# A nanobody against the penicillinase repressor

The target is the penicillinase repressor from Gammaproteobacteria: MKPNATELVILKILWRQAPRTGKEIHVEIESKLNWSYSSTRKTLERMCEKGYLAEQKQGNKKIYTATLAKVPTLALYAQEFAKQVMELDAPLPVAMFSDSNLIEADELDELEAMLNSLANNDKRDPE

The starting nanobody, numbered sequentially rather than by an antibody scheme, is: EVQLVESGGGLVQAGGSLRLSCVASGITSRLGFVAWYRQPPGNERDWVATIAGSSAYYADSVKGRFTVSRDNAKNTLYLQMNSLEPEDTATYYCWDFFQMIWGQGTLVTVSS

Structure prediction before any mutation:
């Protein structure tokens, strides 16, 4: 299960700070995606249906959190690129995430383990 | 606003060399996972080379002829292309994995 580029923008916002209302999310993305609040709301609804976000009520407003965890999601994206585009069986180096502002130093060990596991799992599955 | 801008394309005779540049602008992270693609006339974009961390990866068709490198101080990705062949004729694009964005492309034409 893999979010598209638009959905990843929204996930990055929520991974940095959550929960957020739909309006708060829209304010952050409108300059990046140049789209209406209606488009943001529809996208949030679809992401909830896909299981990428969870919504809750806070008073009269809906608030959102990401249910896709940052490190596993980014590891999956990177391994799919390595496998399908570069046809590489080995795990990608964790250093590619350094200085990305997406991954904290204490998350690097978890990410490396996931990249290694995804590469090994792919070798088993194709057989 | 984050943008990638390619440059350095042009017309070159077979056997020649070119160096392409891709400059990242805007408030962006360093170029930790970036790639070059190319789109030959009338065809789909094909992967050419990737830098991931300090490692470089190449498509079989360009191994030994092309070298990808990066200057993080300048936020610039380079593609050194040697021993160019007419089949290398294409528009070359850079791509940033984390930003999920493409550059506008630079045309390379290799004449026989």
């Amino acid at each position: 299960m893999k979010p598209n580029a638009t959905e990843l923008v929204i996930l990055k916002i929520l991974w940095r700070q959550a929960p957020r209302t739909g309006k708060e999310i829209h304010v952050e993305i409108e300059s990046k995606l140049n789209w209406s609040y209606s488009s943001t709301r529809k996208t949030l609804e679809r992401m909830c249906e896909k299981g990428y976000l969870a919504e809750q009520k806070q008073g009269n407003k809906k608030i959102y959190t990401a249910t896709l965890a940052k490190v596993p999601t980014l590891a999956l994206y990177a391994q799919e690129f390595a496998k399908q585009v570069m046809e590489l069986d080995a795990p990608l180096p964790v250093a590619m995430f350094s200085d990305s502002n997406l991954i904290e130093a204490d998350e690097l060990d978890e990410l490396e383990a996931m990249l290694n596991s995804l590469a090994n799992n792919d070798k088993r599955d194709p057989e | 606003e984050v943008q990638l801008v390619e440059s350095g394309g042009g017309l070159v005779q077979a056997g020649g060399s070119l160096r392409l540049s891709c400059v990242a602008s805007g408030i962006t992270s360093r170029l930790g996972f970036v790639a070059w693609y190319r789109q030959p006339p009338g065809n789909e974009r094909d992967w050419v080379a990737t830098i991931a961390g300090s490692s470089a990866y190449y498509a079989d068709s360009v191994k030994g002829r092309f070298t990808v490198s990066r200057d993080n101080a300048k936020n610039t990705l380079y593609l050194q292309m040697n021993s160019l062949e007419p089949e290398d004729t294409a528009t070359y694009y850079c791509w940033d994995f984390f930003q999920m964005i493409w550059g506008q492309g630079t045309l390379v034409t290799v004449s026989s």

All structures and outcomes here are computed predictions, untested by experiment.

## Contacts across the CDR loops

Should the binder carry serine 29 to alanine and serine 55 to aspartate, its predicted affinity holds about steady. In CDR1, Ala29 gives up the serine's contact with target Ser100, and neighbouring Arg30 loses its salt bridge to target Asp99. In CDR2, Asp55 rests against target Pro93, which the serine only grazes. Gain and loss may cancel, and the starting design is kept.

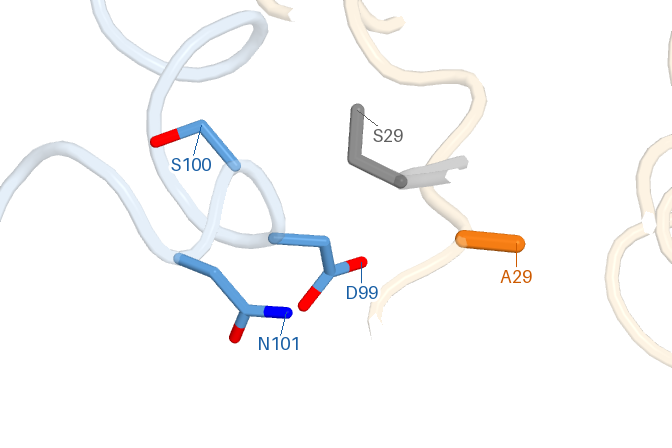
Serine 29 to alanine, with the old side chain in gray, the new in orange, and target Asp99, Ser100 and Asn101 in blue. Here and below, any dashes link polar atoms that lie close in one sampled model; some don't hold up in repeat predictions, and the text doesn't count them.

In the mutant with glycine 32 to leucine and tryptophan 95 to methionine, predicted binding is far weaker than in the starting design. Originally, Gly32 in CDR1 brushes target Met96, and Trp95 in CDR3 lies against target Phe81. The mutant cannot be placed reliably on the target. Crowding by leucine or loss of the aromatic pairing could be responsible.

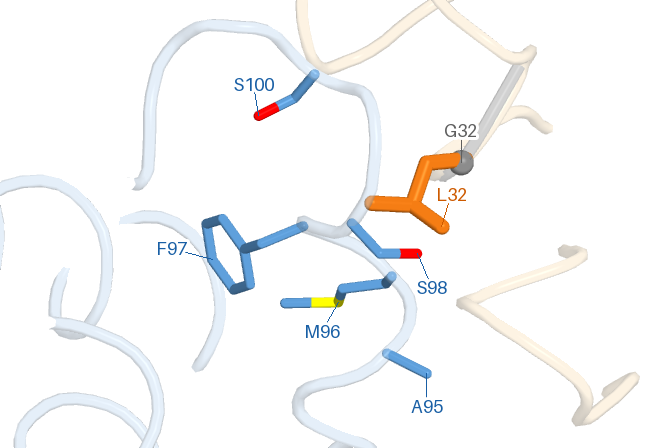
Glycine 32 to leucine, overlaid on the earlier pose beside target Met96, Phe97 and Ser100.

For phenylalanine 33 to tryptophan with phenylalanine 97 to tyrosine, the prediction is sharply reduced binding. The binder's Phe33 sits among target Phe81, Leu92 and Met96, while its Phe97 meets target Tyr77 and Ala78. No dependable complex emerges after the changes, so this largely nonpolar surface may lack room for a larger ring or a partner for a hydroxyl.

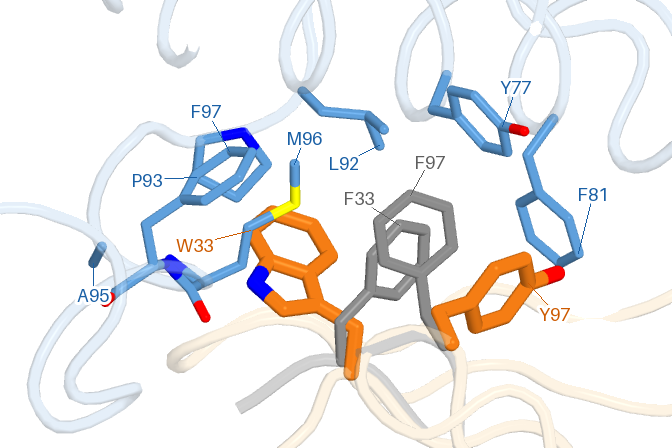
Phenylalanine 33 to tryptophan and phenylalanine 97 to tyrosine, overlaid on the earlier pose near target Tyr77, Phe81 and Met96.

Predicted affinity after serine 29 to aspartate and alanine 52 to proline stands far below that of the starting design. Ala52 in CDR2 fits against target Pro93 and Met96, but the mutant's placement is uncertain. Proline may distort the loop, or Asp29, replacing a serine beside target Ser100, may repel target Asp99.

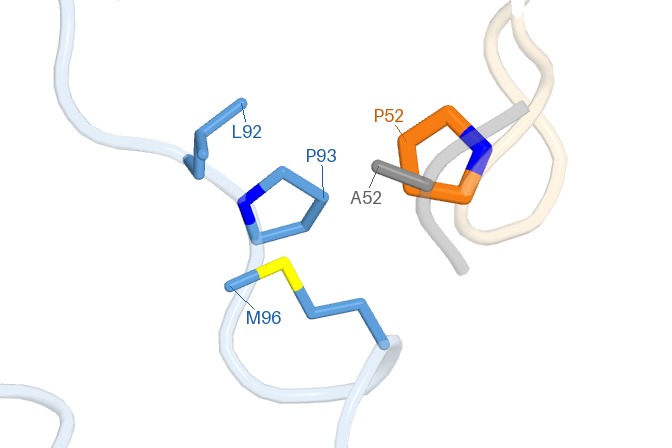
Alanine 52 to proline, superimposed on the earlier pose with target Leu92, Pro93 and Met96.

With arginine 30 to glutamine and threonine 50 to arginine, the modelled interaction is severely undermined. No trustworthy arrangement remains to inspect. Glutamine cannot reproduce Arg30's salt bridge to target Asp99, and Arg50 would bring a long, charged chain to the spot where threonine touches the target's nonpolar Met86. Either could be costly.

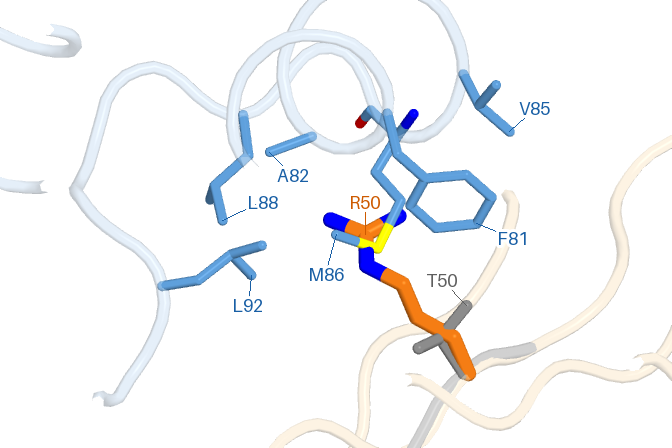
Threonine 50 to arginine, overlaid on the earlier pose near target Phe81, Val85 and Met86.

Should the binder carry serine 29 to arginine and alanine 52 to valine, its expected affinity falls steeply. Both changes enlarge small residues, one against target Ser100 and the other against target Pro93 and Met96, and the binding geometry becomes doubtful. Valine and proline together hint at limited space around position 52, although each comes with a charge at position 29.

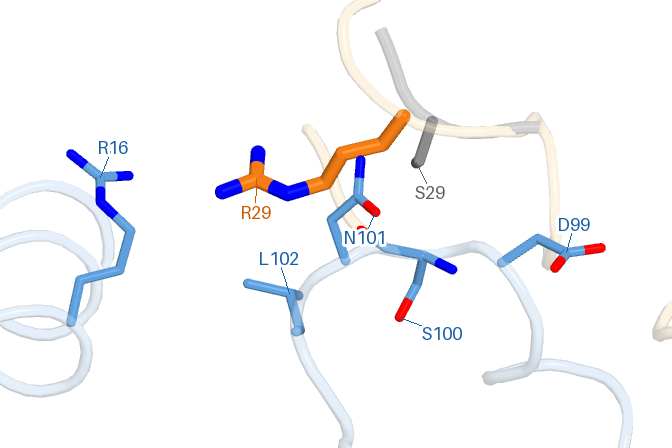
Serine 29 to arginine, superimposed on the earlier pose with target Arg16, Asp99 and Ser100.

## CDR3 and the surface around target Lys12

In the mutant with serine 29 to lysine and phenylalanine 98 to tyrosine, computed binding is much weaker than in the starting design. The binder's Phe98 nestles against target Met96, Phe97 and Ser100, while its backbone hydrogen-bonds to target Lys12. The mutant has no well-defined placement. An added hydroxyl may fit poorly here, though Lys29 could also contribute.

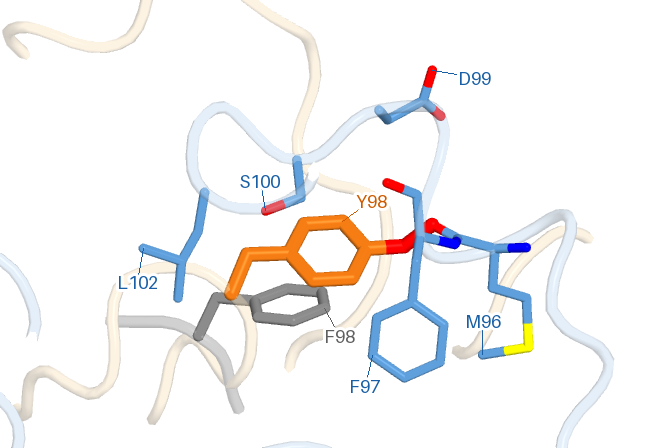
Phenylalanine 98 to tyrosine, with target Met96, Phe97, Ser100 and Leu102.

For glycine 53 to lysine with phenylalanine 98 to tryptophan, the prediction is greatly reduced binding. Gly53 in CDR2 only skims target Ala95 and Met96, and the mutant's contacts cannot be assigned with confidence. Tryptophan may overfill the site that holds Phe98, or CDR2 may need glycine's flexibility.

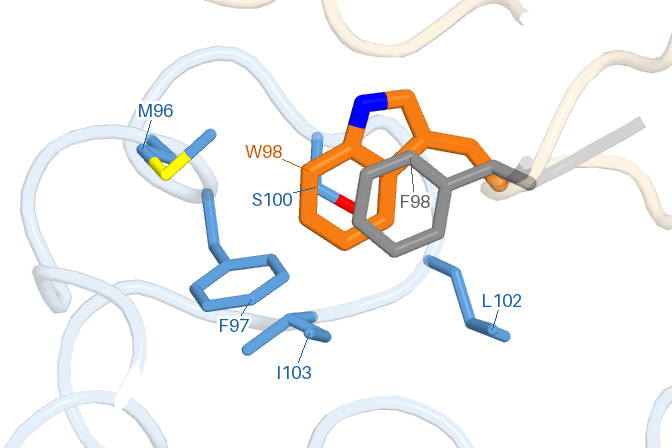
Phenylalanine 98 to tryptophan, with target Met96, Phe97, Leu102 and Ile103.

Predicted affinity after glutamine 99 to glutamate and methionine 100 to glutamine stands above that of the starting design. Where the binder's Gln99 hardly reaches target Lys12, Glu99 forms salt bridges with target Lys12 and Lys32. Gln100 keeps methionine's contact with target Leu8 but not Ala5, and binder Arg30 loses its bridge to target Asp99. Charge pairing with the lysines is the likeliest benefit, though it is not isolated. This mutant becomes the best design so far.

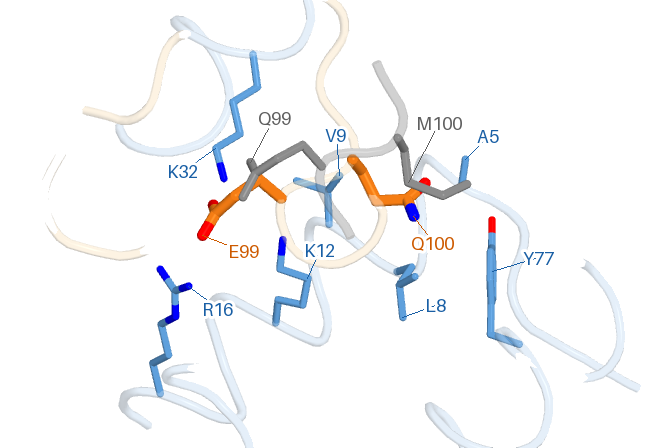
Glutamine 99 to glutamate and methionine 100 to glutamine, with target Ala5, Leu8, Lys12 and Lys32.

## CDR1 and CDR2 around target Met96

With alanine 52 to glycine and serine 55 to glutamate, the modelled interaction is reinforced. Gly52 retains only a light touch on target Met96, while Glu55 settles against target Pro93, which serine scarcely reaches. Elsewhere, binder Phe33 trades target Ala78 for Phe97, binder Tyr57 trades target Leu92 for Met96, and binder Phe98 leaves that methionine. Framework Arg70 gains a salt bridge to target Asp99. Removing a methyl group may let the surfaces reseat, consistent with the results for larger residues at position 52. Both changes are carried forward.

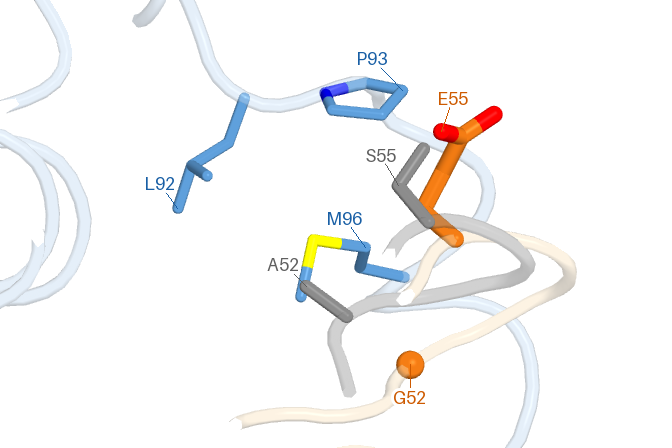
Alanine 52 to glycine and serine 55 to glutamate, with target Leu92, Pro93 and Met96.

Should the binder carry glycine 32 to alanine and phenylalanine 33 to leucine, its predicted affinity rises. Ala32 lies against target Asp99 and Ser100, whereas glycine makes only glancing contacts. Leu33 keeps target Met96 and Phe97 but releases Phe81 and Leu92. The binder's Tyr37, Phe97 and Phe98 now reach target Val85, Phe97 and Leu74, respectively, while its Glu55 leaves target Pro93. A little more bulk at position 32 and less at 33 may improve the overall fit. Both changes join the best design so far.

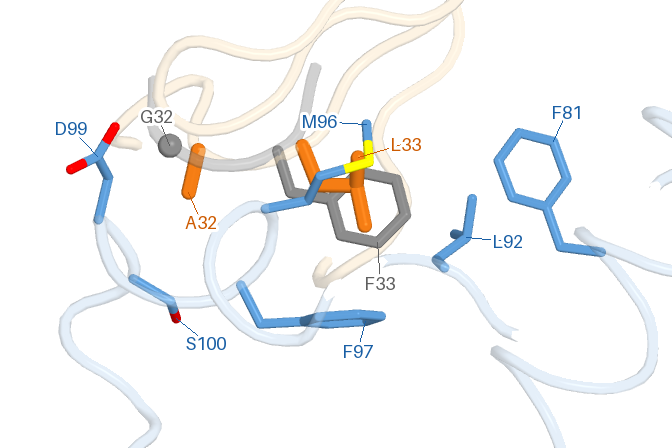
Glycine 32 to alanine and phenylalanine 33 to leucine, with target Met96, Phe97, Asp99 and Ser100.

## Aromatic contacts and their polar neighbours

In the mutant with threonine 28 to aspartate and phenylalanine 98 to tyrosine, predicted binding is far weaker than in the best design so far. The binder adopts a different pose, losing the hydrogen bond between Thr28's backbone and target Asn101. Phe98's contacts with target Lys12, Leu74, Phe97, Ser100 and Ile103 give way to a faint touch of tyrosine on target Asn121. Tyr98 has now fared poorly with different partner changes, suggesting a preference for phenylalanine.

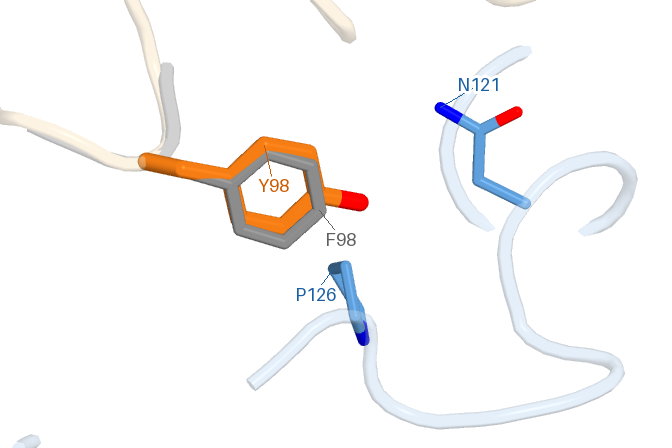
Phenylalanine 98 to tyrosine, with the previous binder overlaid on the new pose near target Asn121 and Pro126.

For tyrosine 57 to arginine with glutamate 99 to glutamine, the prediction is much reduced binding. Arg57 retains target Met86 and Pro93 but lacks the ring's contacts with Leu88 and Met96. Gln99 offers target Lys12 a hydrogen bond in place of a salt bridge. New backbone hydrogen bonds link binder Glu1 to target Lys32 and binder Gly53 to target Asp99, and binder Thr50 reaches target Met96. These apparently cannot make up for the lost nonpolar contact and charge pairing.

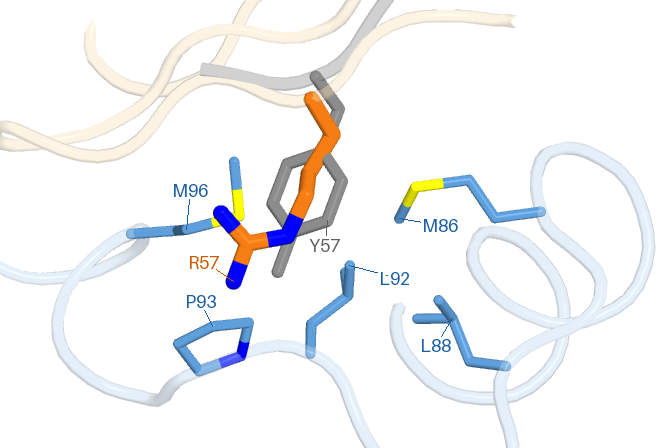
Tyrosine 57 to arginine, with target Met86, Leu88, Pro93 and Met96.

Computed affinity after alanine 32 to threonine and phenylalanine 97 to valine stands about level with that of the best design so far. Thr32 exchanges target Asp99 for Phe97 and adds a hydrogen bond to target Ser100. Val97 touches target Phe81 instead of Tyr77, Ala78 and Phe97. Binder Leu33 and Phe98 take over target Ala78 and Tyr77, and binder Gly53 gains a backbone hydrogen bond with target Met96. Losses, including Arg70's salt bridge to target Asp99, seem to offset these gains, and neither change is kept.

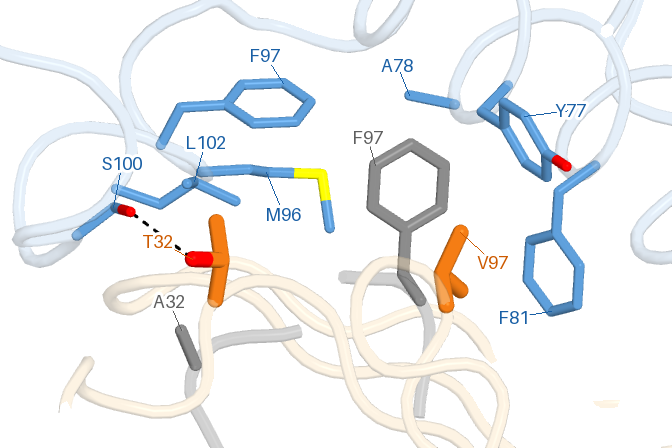
Alanine 32 to threonine and phenylalanine 97 to valine, with target Tyr77, Phe81, Phe97 and Ser100.

## CDR1 along the target's Asp99 loop

With arginine 30 to lysine and glycine 53 to tyrosine, the predicted interaction is badly undermined. Arg30 at this stage hydrogen-bonds to the backbone of target Asp99 and lies along target Asn101. Lys30 and Tyr53 merely graze that loop. The pose shifts, separating binder Ala32 and Arg70 from target Asp99, and binder Phe98 from target Leu74. Positive charge alone may not replace arginine's hydrogen-bonding geometry, or position 53 may not tolerate a large side chain.

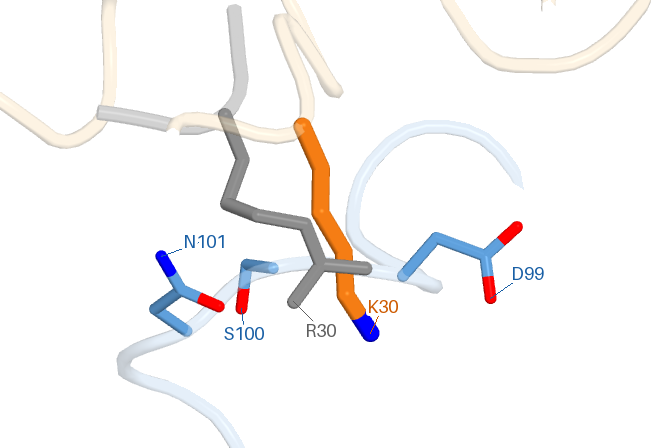
Arginine 30 to lysine, with target Asp99, Ser100 and Asn101.

Should the binder carry alanine 32 to serine and leucine 33 to tyrosine, its expected affinity drops sharply. The binder docks differently: Ser32 loses alanine's hold on target Asp99 and Ser100, and Tyr33 meets target Ala69 and Pro72 instead of Met96 and Phe97. Since a hydroxyl is tolerated in the Thr32 mutant, the large, polar-tipped Tyr33 is the likelier cause.

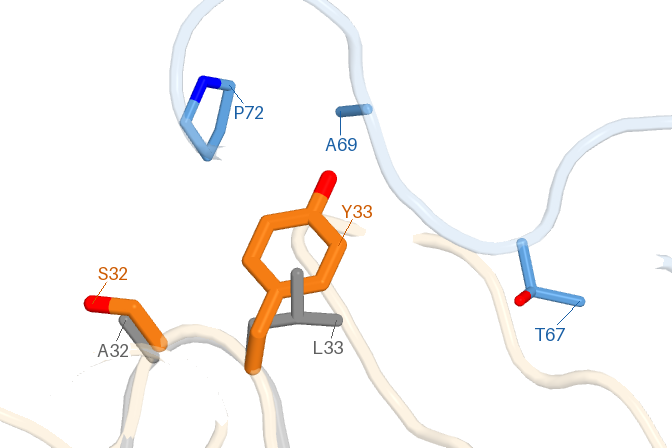
Alanine 32 to serine and leucine 33 to tyrosine, with the previous binder overlaid on the new pose near target Thr67, Ala69 and Pro72.

## The interface as a whole

The best design overall combines Ala32, Leu33, Gly52, Glu55, Glu99 and Gln100. Its interface is modelled with confidence, and it is predicted to bind far better than the starting nanobody.

Its sequence is: EVQLVESGGGLVQAGGSLRLSCVASGITSRLALVAWYRQPPGNERDWVATIGGSEAYYADSVKGRFTVSRDNAKNTLYLQMNSLEPEDTATYYCWDFFEQIWGQGTLVTVSS

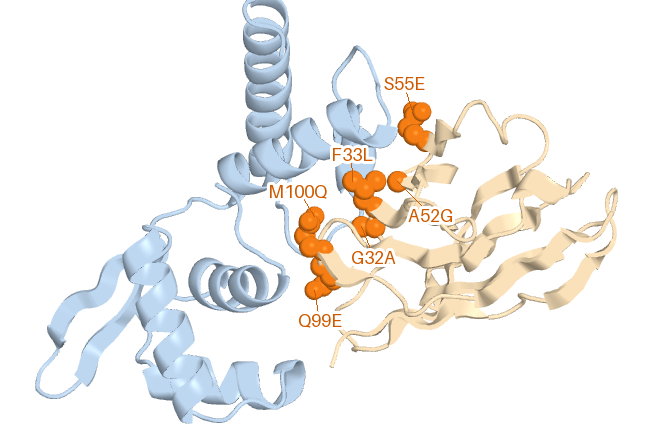
The final complex, with the target in pale blue, the binder in pale orange and the changed side chains as orange spheres.

The predictions favor a binder with a nonpolar centre. Leu33 covers target Met96 and Phe97, framework Tyr37 and Trp47 meet target Val85, and Thr50 and Trp95 meet target Phe81. Tyr57 spans target Met86, Leu88, Pro93 and Met96, while Phe98 sits among target Leu74, Phe97 and Ile103. Binder position 97 accepts phenylalanine or, alongside Thr32, valine.

Around that centre, they favor matched polar groups: an acid at binder position 99 for target Lys12, and arginines at 30 and 70 for the target's Asp99 loop. Small residues suit binder positions 32, 52 and 53. The changes to avoid are tyrosine or tryptophan at 33 and 98, added bulk at 52 and 53, and arginine at 50 or 57 beside target Met86. Because every mutant pairs two changes, these preferences for individual positions remain inferences.